Student: The target is a cyclophilin-like domain-containing protein: MSLALIINGTTLHVTLANNSSAEELKKKLSSGNVTINMKDYSNFEKVGDLGFSLPTNDEDIHTDFGDLILYEGHYFVIYYDKNHWNFTKIGKIQNISQNELKKLLGSGNVTVTLKLGSN

The starting nanobody is: QVQLVESGGGVVQPGRSLRLSCAASGFIFINSTMGWYRQAPGKQRELVASIITSSGNTKYADSVKGRFTISRDNSKNTMYLQMNSLKPEDTAVYYCAKSESQWIEERVDVWGQGTQVTVSS

This is the structural model for those sequences.
Amino acid sequence: MSLALIINGTTLHVTLANNSSAEELKKKLSSGNVTINMKDYSNFEKVGDLGFSLPTNDEDIHTDFGDLILYEGHYFVIYYDKNHWNFTKIGKIQNISQNELKKLLGSGNVTVTLKLGSN
Amino acid sequence: QVQLVESGGGVVQPGRSLRLSCAASGFIFINSTMGWYRQAPGKQRELVASIITSSGNTKYADSVKGRFTISRDNSKNTMYLQMNSLKPEDTAVYYCAKSESQWIEERVDVWGQGTQVTVSS
Repeated sequence: MSLALIINGTTLHVTLANNSSAEELKKKLSSGNVTINMKDYSNFEKVGDLGFSLPTNDEDIHTDFGDLILYEGHYFVIYYDKNHWNFTKIGKIQNISQNELKKLLGSGNVTVTLKLGSN
Repeated sequence: QVQLVESGGGVVQPGRSLRLSCAASGFIFINSTMGWYRQAPGKQRELVASIITSSGNTKYADSVKGRFTISRDNSKNTMYLQMNSLKPEDTAVYYCAKSESQWIEERVDVWGQGTQVTVSS
């Protein structure tokens, strides 16, 4: 089972990480979609609060565009450029270029919806 | 014990440059977010710039973009602030800051003692 990420009416497909953080997120989404108001923190990421906590599986991770990260158990982070920190990987957006992702996310705040993917 | 020691402050004329240094000890430097804050008399302390020491990713206040550059040397456990095209409104005490959060605005764990920068003719 995978996730879908809906941004401005565009559906992006996500390959989930194989960990308890991703598994618990799937369980939350079986009860309904999650909508997150996200802001640009710096010039490499969008950040929003899930509204609930997930178990963490932090590792030393070098991120790149399309990486989906859980930070501090409740922040959902979409990377559109590189970073390096102790993070929990949730998944990776498939079939998108960095420029396409940056254009879709825009330069300011963006609202994204997480839902269970694949029918 | 974690210590942050600032140096490089001084009095300069408008349009000149200064370089601040922050020598750090007592923690694993490459696992930190470091930053420069400043406080002018009667004002709140504000973030000027921050750097994630591991990745080198930076963030700047709008008022200093294009004029100030934050950097670090992981081999020397030292952070720097190159301040070009200084203006009188840059006059403040500048503080080195360290955070265990990747977002230094969320939490500052340790402050330095501060170094005075005065820009006047």

Tutor: Every structure and effect here is predicted, and none comes from a binding measurement.

Student: Numbering sequentially along each chain, what do the binder mutations Ser54 to Asn and Glu105 to Tyr do?

Tutor: They give a predicted loss. In CDR2, Ser54 rests against target His84 and hydrogen-bonds to its backbone; in CDR3, Glu105 hydrogen-bonds to target Tyr41. Either bond may suffer, but the candidate has no reliable pose, so its contacts are unknown.

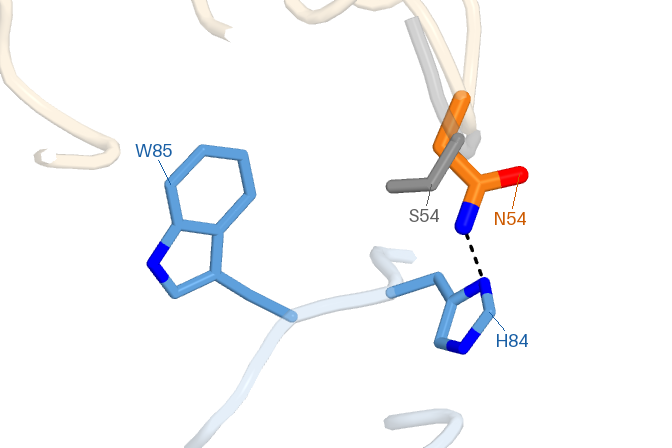
Ser54 to Asn near target His84 and Trp85, with the old side chain gray, the new orange and the target blue. Dashes in these pictures mark polar contacts in a single prediction; the text goes by what most predictions agree on, which may be fewer bonds.

Student: What about Thr33 to Tyr, in CDR1?

Tutor: A large predicted loss. Thr33 only grazes target Trp85. Perhaps a bulky ring has no room there, though no trustworthy pose confirms it.

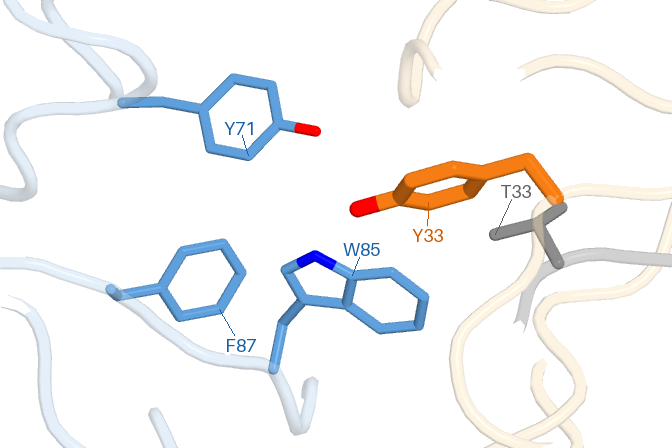
Thr33 to Tyr near target Tyr71, Trp85 and Phe87.

Student: And Ile52 to Thr, in CDR2?

Tutor: A loss is predicted. Ile52 lies against target Trp85. Threonine's placement is uncertain, but being smaller and more polar, it probably covers that ring less well.

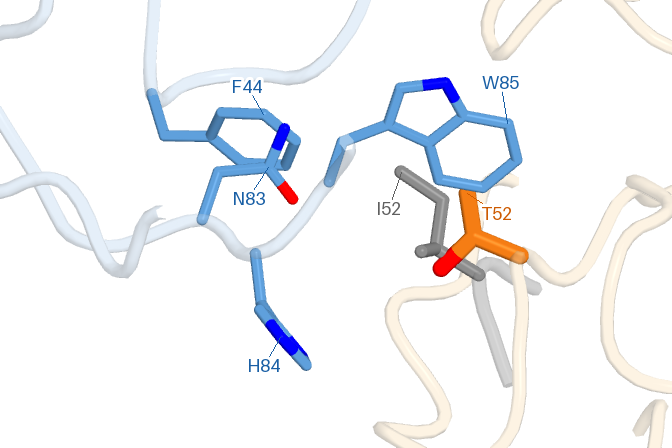
Ile52 to Thr near target Phe44 and Trp85.

Student: Ser54 to Arg with Ser55 to Asp?

Tutor: The predicted loss is large. These serines hydrogen-bond to target His84 and Asn83, respectively. Bigger, charged groups may fit poorly, although their positions are unresolved.

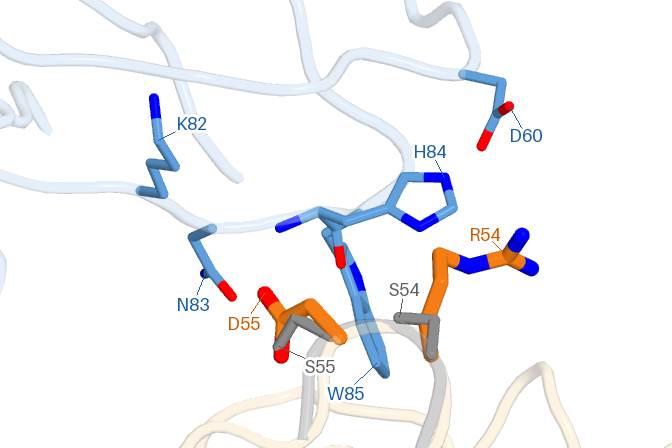
Ser54 to Arg and Ser55 to Asp, overlaid on the parent's pose near target Asn83 and His84.

Student: Ser32 to Thr with Gln102 to Pro?

Tutor: That is a predicted loss, with no dependable pose. Ser32 in CDR1 hardly reaches target Trp85. Gln102 in CDR3 nestles among target Tyr71, Trp85 and Phe87, hydrogen-bonding to Asn83 and, through its backbone, to Tyr71. Proline could distort that backbone, but its effect isn't isolated.

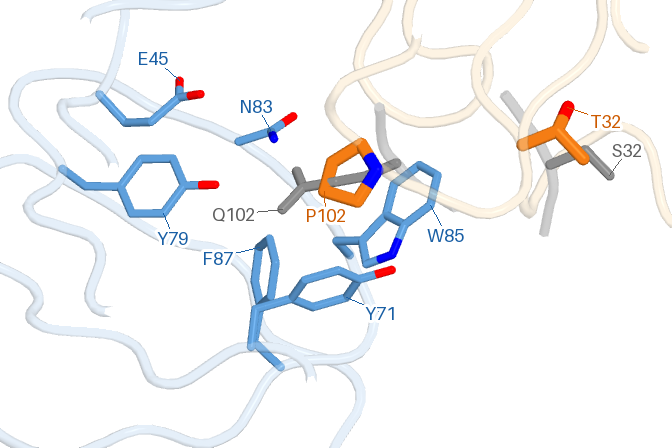
Gln102 to Pro and Ser32 to Thr near target Tyr71, Trp85 and Phe87.

Student: How do Asn31 to Ser and Ser54 to Trp fare?

Tutor: They bring a large predicted loss. Asn31 in CDR1 just brushes target Trp85, while tryptophan may overcrowd Ser54's spot beside target His84. The pose is too uncertain to tell.

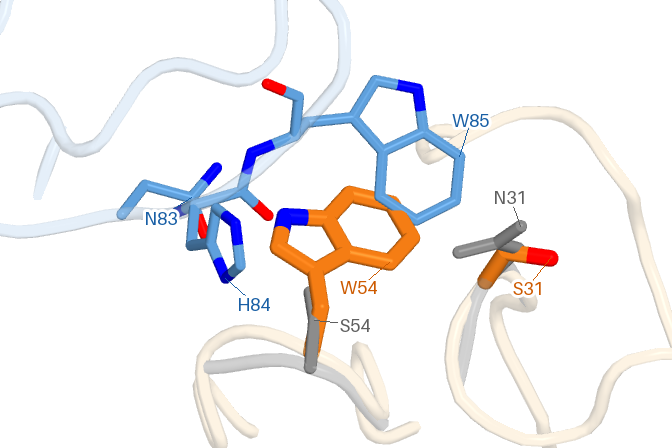
Ser54 to Trp and Asn31 to Ser, overlaid on the parent's pose near target His84 and Trp85.

Student: Ser32 to Met, Ser55 to Arg and Arg107 to Pro together?

Tutor: Again a large predicted loss, without a settled pose. Ser32 and CDR3's Arg107 only skim target Trp85 and Glu72, respectively. Arginine might disrupt Ser55's bond to target Asn83, or proline might reshape CDR3.

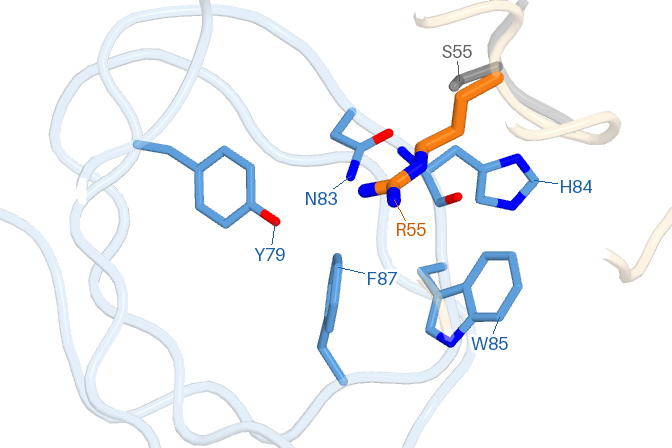
Ser55 to Arg, overlaid on the parent's pose near target Asn83 and Trp85.

Student: Ile52 to Leu with Ser55 to Asp?

Tutor: This candidate shows a predicted loss and cannot be placed reliably. Leucine's different branching may fit target Trp85 less well, or aspartate's charge may be unwelcome beside target Asn83.

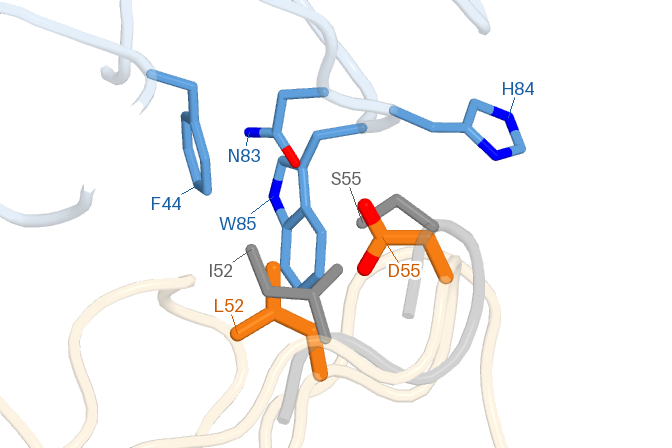
Ile52 to Leu and Ser55 to Asp near target Asn83 and Trp85.

Student: What does Trp103 to Val do, in CDR3?

Tutor: It causes a large predicted loss. Trp103 contacts target Tyr41, Val47, Tyr71 and Tyr75 and hydrogen-bonds to Glu45. No clear pose emerges, but valine's side chain cannot make that bond and is probably too small to span those residues.

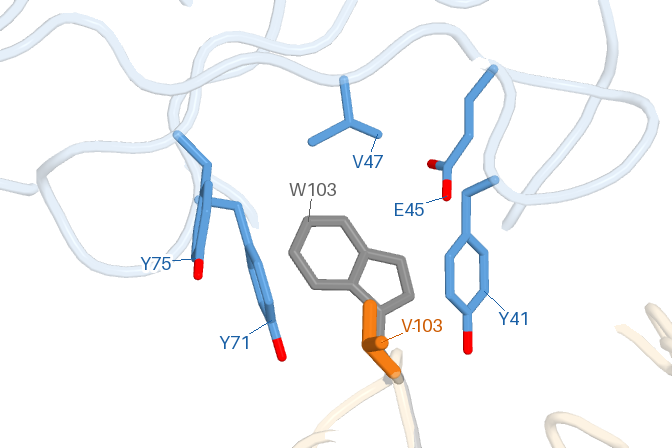
Trp103 to Val, overlaid on the parent's pose near target Tyr41, Glu45 and Tyr71.

Student: And Glu105 to Tyr alone?

Tutor: A predicted loss, as it is alongside Ser54 to Asn. The new contacts are unknown, but glutamate's carboxylate is plausibly the better hydrogen-bond partner for target Tyr41.

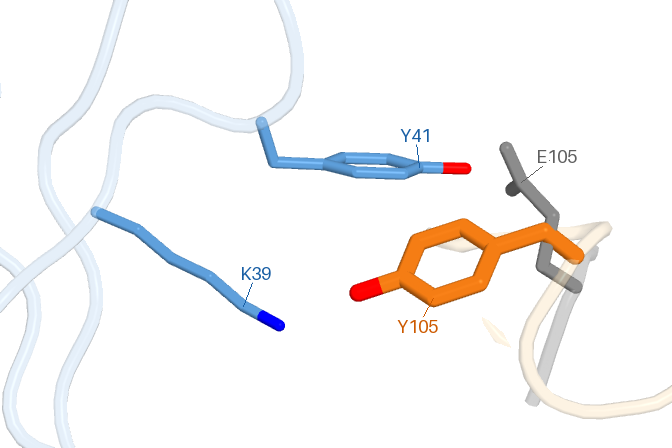
Glu105 to Tyr near target Lys39 and Tyr41.

Student: Asn31 to Ser with Ile104 to Val?

Tutor: The prediction is a large loss, with no credible pose. Asn31 has only glancing contact with target Trp85, as does CDR3's Ile104 with target Tyr41, so the contacts don't explain it.

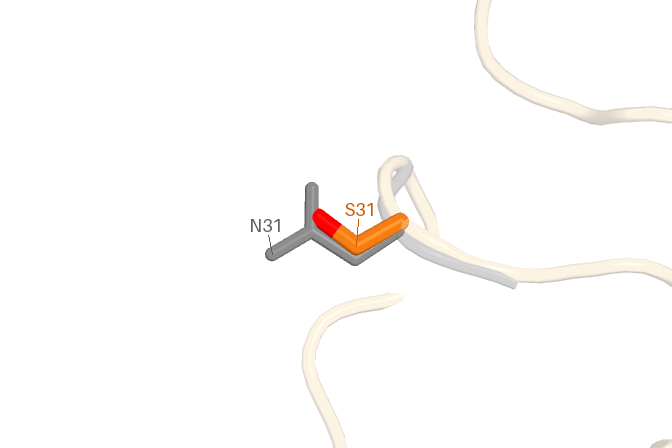
Asn31 to Ser, overlaid on the parent's pose, with no target residue close enough to draw.

Student: Asn57 to Arg with Glu106 to Asp?

Tutor: A large predicted gain makes this candidate the parent. In CDR2, Arg57 keeps asparagine's contact with target Phe44 and its hydrogen bond to the Lys82 backbone, while trading a bond to Asn83 for packing and a salt bridge with Asp81. In CDR3, the shorter Asp106 drops a hydrogen bond to target Tyr75 and remains near the like-charged Glu72. Binder Lys59 also gains contact with target Ser42. The salt bridge is a plausible cause, but neither mutation is tested alone.

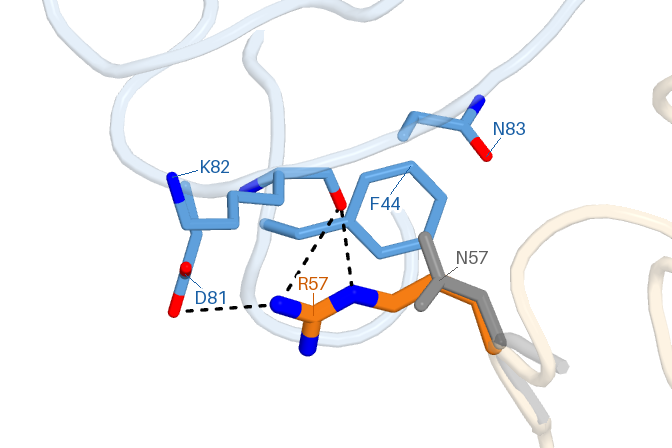
Asn57 to Arg near target Phe44, Asp81, Lys82 and Asn83.

Student: What about Gln102 to Ile on that parent?

Tutor: It yields a predicted gain and is carried forward. Ile102 gives up the hydrogen bond to target Asn83 but keeps its backbone bond to Tyr71 and its packing against Tyr71, Trp85 and Phe87. Binder Trp103 now also reaches target Val77. These aromatic surroundings seem to suit a compact hydrophobic side chain.

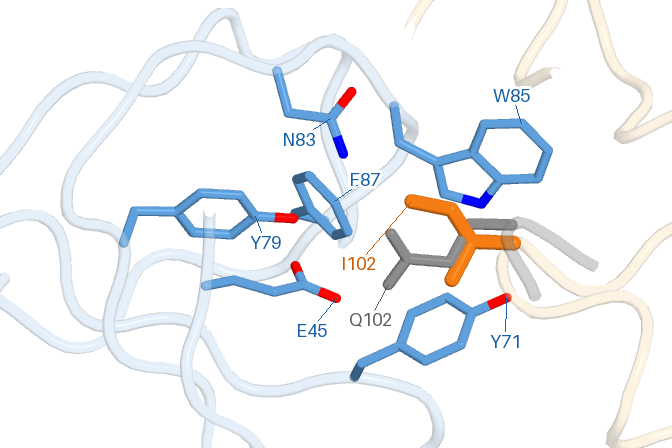
Gln102 to Ile near target Tyr71, Asn83, Trp85 and Phe87.

Student: Thr33 to Tyr with Ile102 to Met?

Tutor: A large loss is predicted, and the pose is unreliable. Flexible methionine may fit the target's aromatic rings less well than isoleucine. However, Thr33 to Tyr, beside target Trp85, is already costly alone, so methionine may not be to blame.

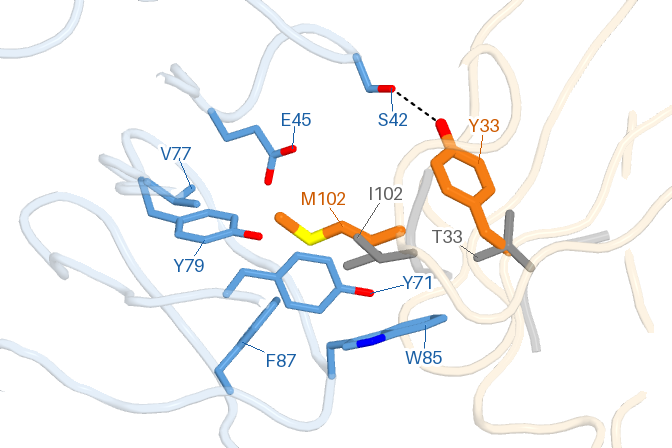
Ile102 to Met and Thr33 to Tyr near target Tyr71, Trp85 and Phe87.

Student: Ser101 to Arg, Ile102 to Leu and Trp103 to Tyr, all in CDR3?

Tutor: Together they give a predicted gain, and this becomes the parent. Where Ser101 only grazes target Tyr71, Glu72 and Trp85, Arg101 lies against Glu72 and forms a salt bridge. Leu102 retains isoleucine's contacts. Tyr103 loses target Val77 but keeps tryptophan's other partners, and now packs against Glu45 as well as hydrogen-bonding to it. Binder Asp106 picks up the bond to target Tyr75. Charge pairing may help, though no single mutation can take the credit.

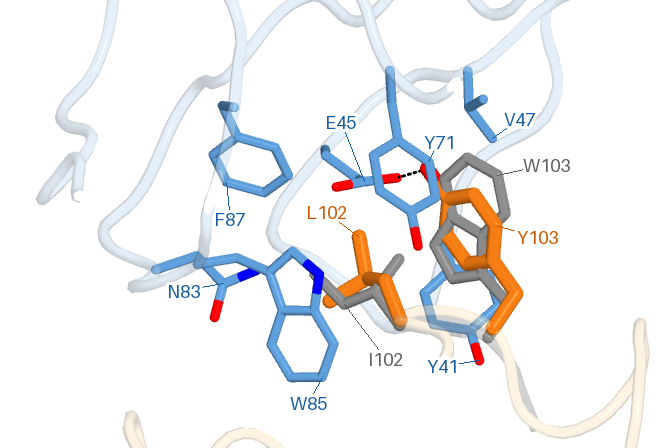
Trp103 to Tyr and Ile102 to Leu near target Tyr41, Glu45, Tyr71 and Trp85.

Student: And Thr58 to Ser, in CDR2?

Tutor: The prediction is essentially unchanged, so the parent keeps Thr58. Both residues hydrogen-bond to target Ser42 through their backbone, which probably explains the tolerance.

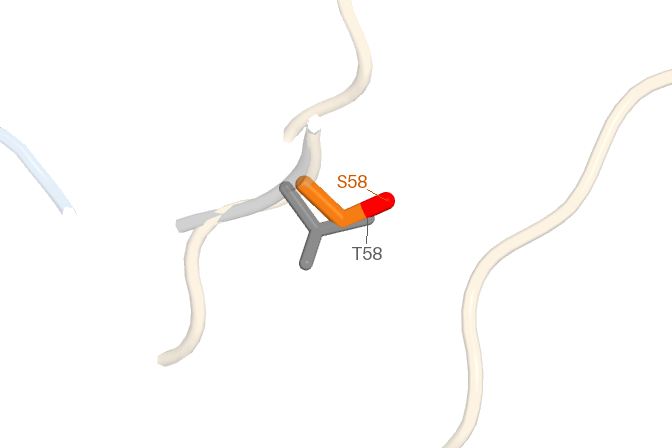
Thr58 to Ser, with no target residue close enough to draw.

Student: Asn31 to Gly, Leu102 to Trp and Glu105 to Gln?

Tutor: That combination is a large predicted loss, with no convincing pose. Tryptophan may overfill leucine's place among the target's rings, glutamine may weaken the bond to target Tyr41, and glycine may loosen CDR1 near target Trp85.

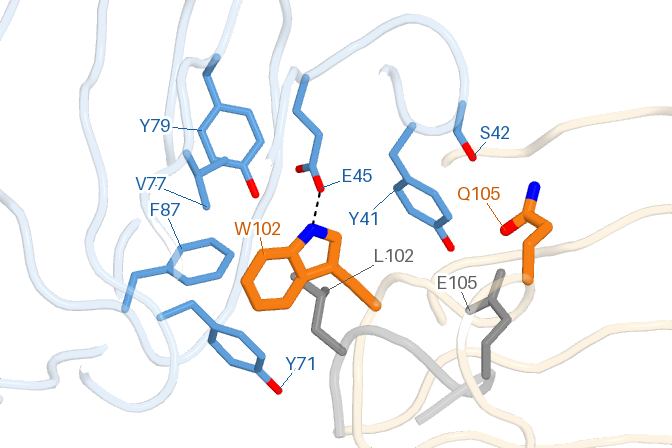
Leu102 to Trp and Glu105 to Gln near target Tyr41, Tyr71 and Phe87.

Student: Which design is best overall?

Tutor: The one carrying Asn57 to Arg, Ser101 to Arg, Gln102 to Leu, Trp103 to Tyr and Glu106 to Asp. It shows a large predicted gain over the start, with a confidently modelled interface: QVQLVESGGGVVQPGRSLRLSCAASGFIFINSTMGWYRQAPGKQRELVASIITSSGRTKYADSVKGRFTISRDNSKNTMYLQMNSLKPEDTAVYYCAKSERLYIEDRVDVWGQGTQVTVSS

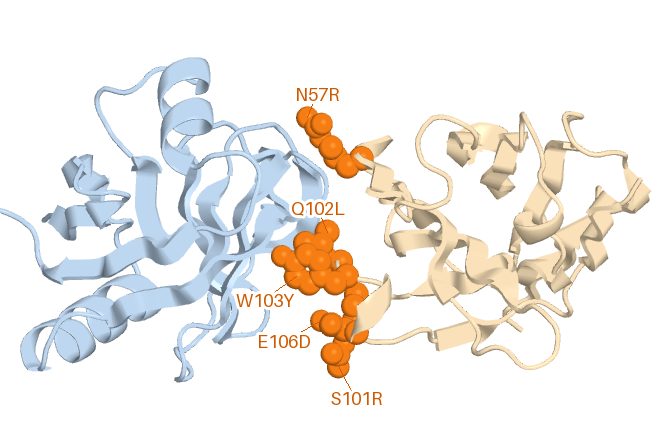
The whole complex, with the target pale blue, the binder pale orange and side chains that differ from the start as orange spheres.

Student: So what does this target want from a binder?

Tutor: The predictions favor an interface carried by CDR2 and CDR3. That means isoleucine or leucine at 102 against target Tyr71, Trp85 and Phe87, and an aromatic residue at 103 that can hydrogen-bond to target Glu45. They favor combinations with arginines at 57 and 101, facing target Asp81 and Glu72, and accommodate aspartate at 106. They also favor keeping Ile52 on target Trp85, small serines at 54 and 55 beside target His84 and Asn83, and Glu105 on target Tyr41.

They argue against tyrosine at 33 or 105, threonine at 52 and valine at 103. Bulky or charged residues at 54 and 55, proline or tryptophan at 102, and replacements for Asn31 also look unfavorable, though that evidence comes only from combined mutations.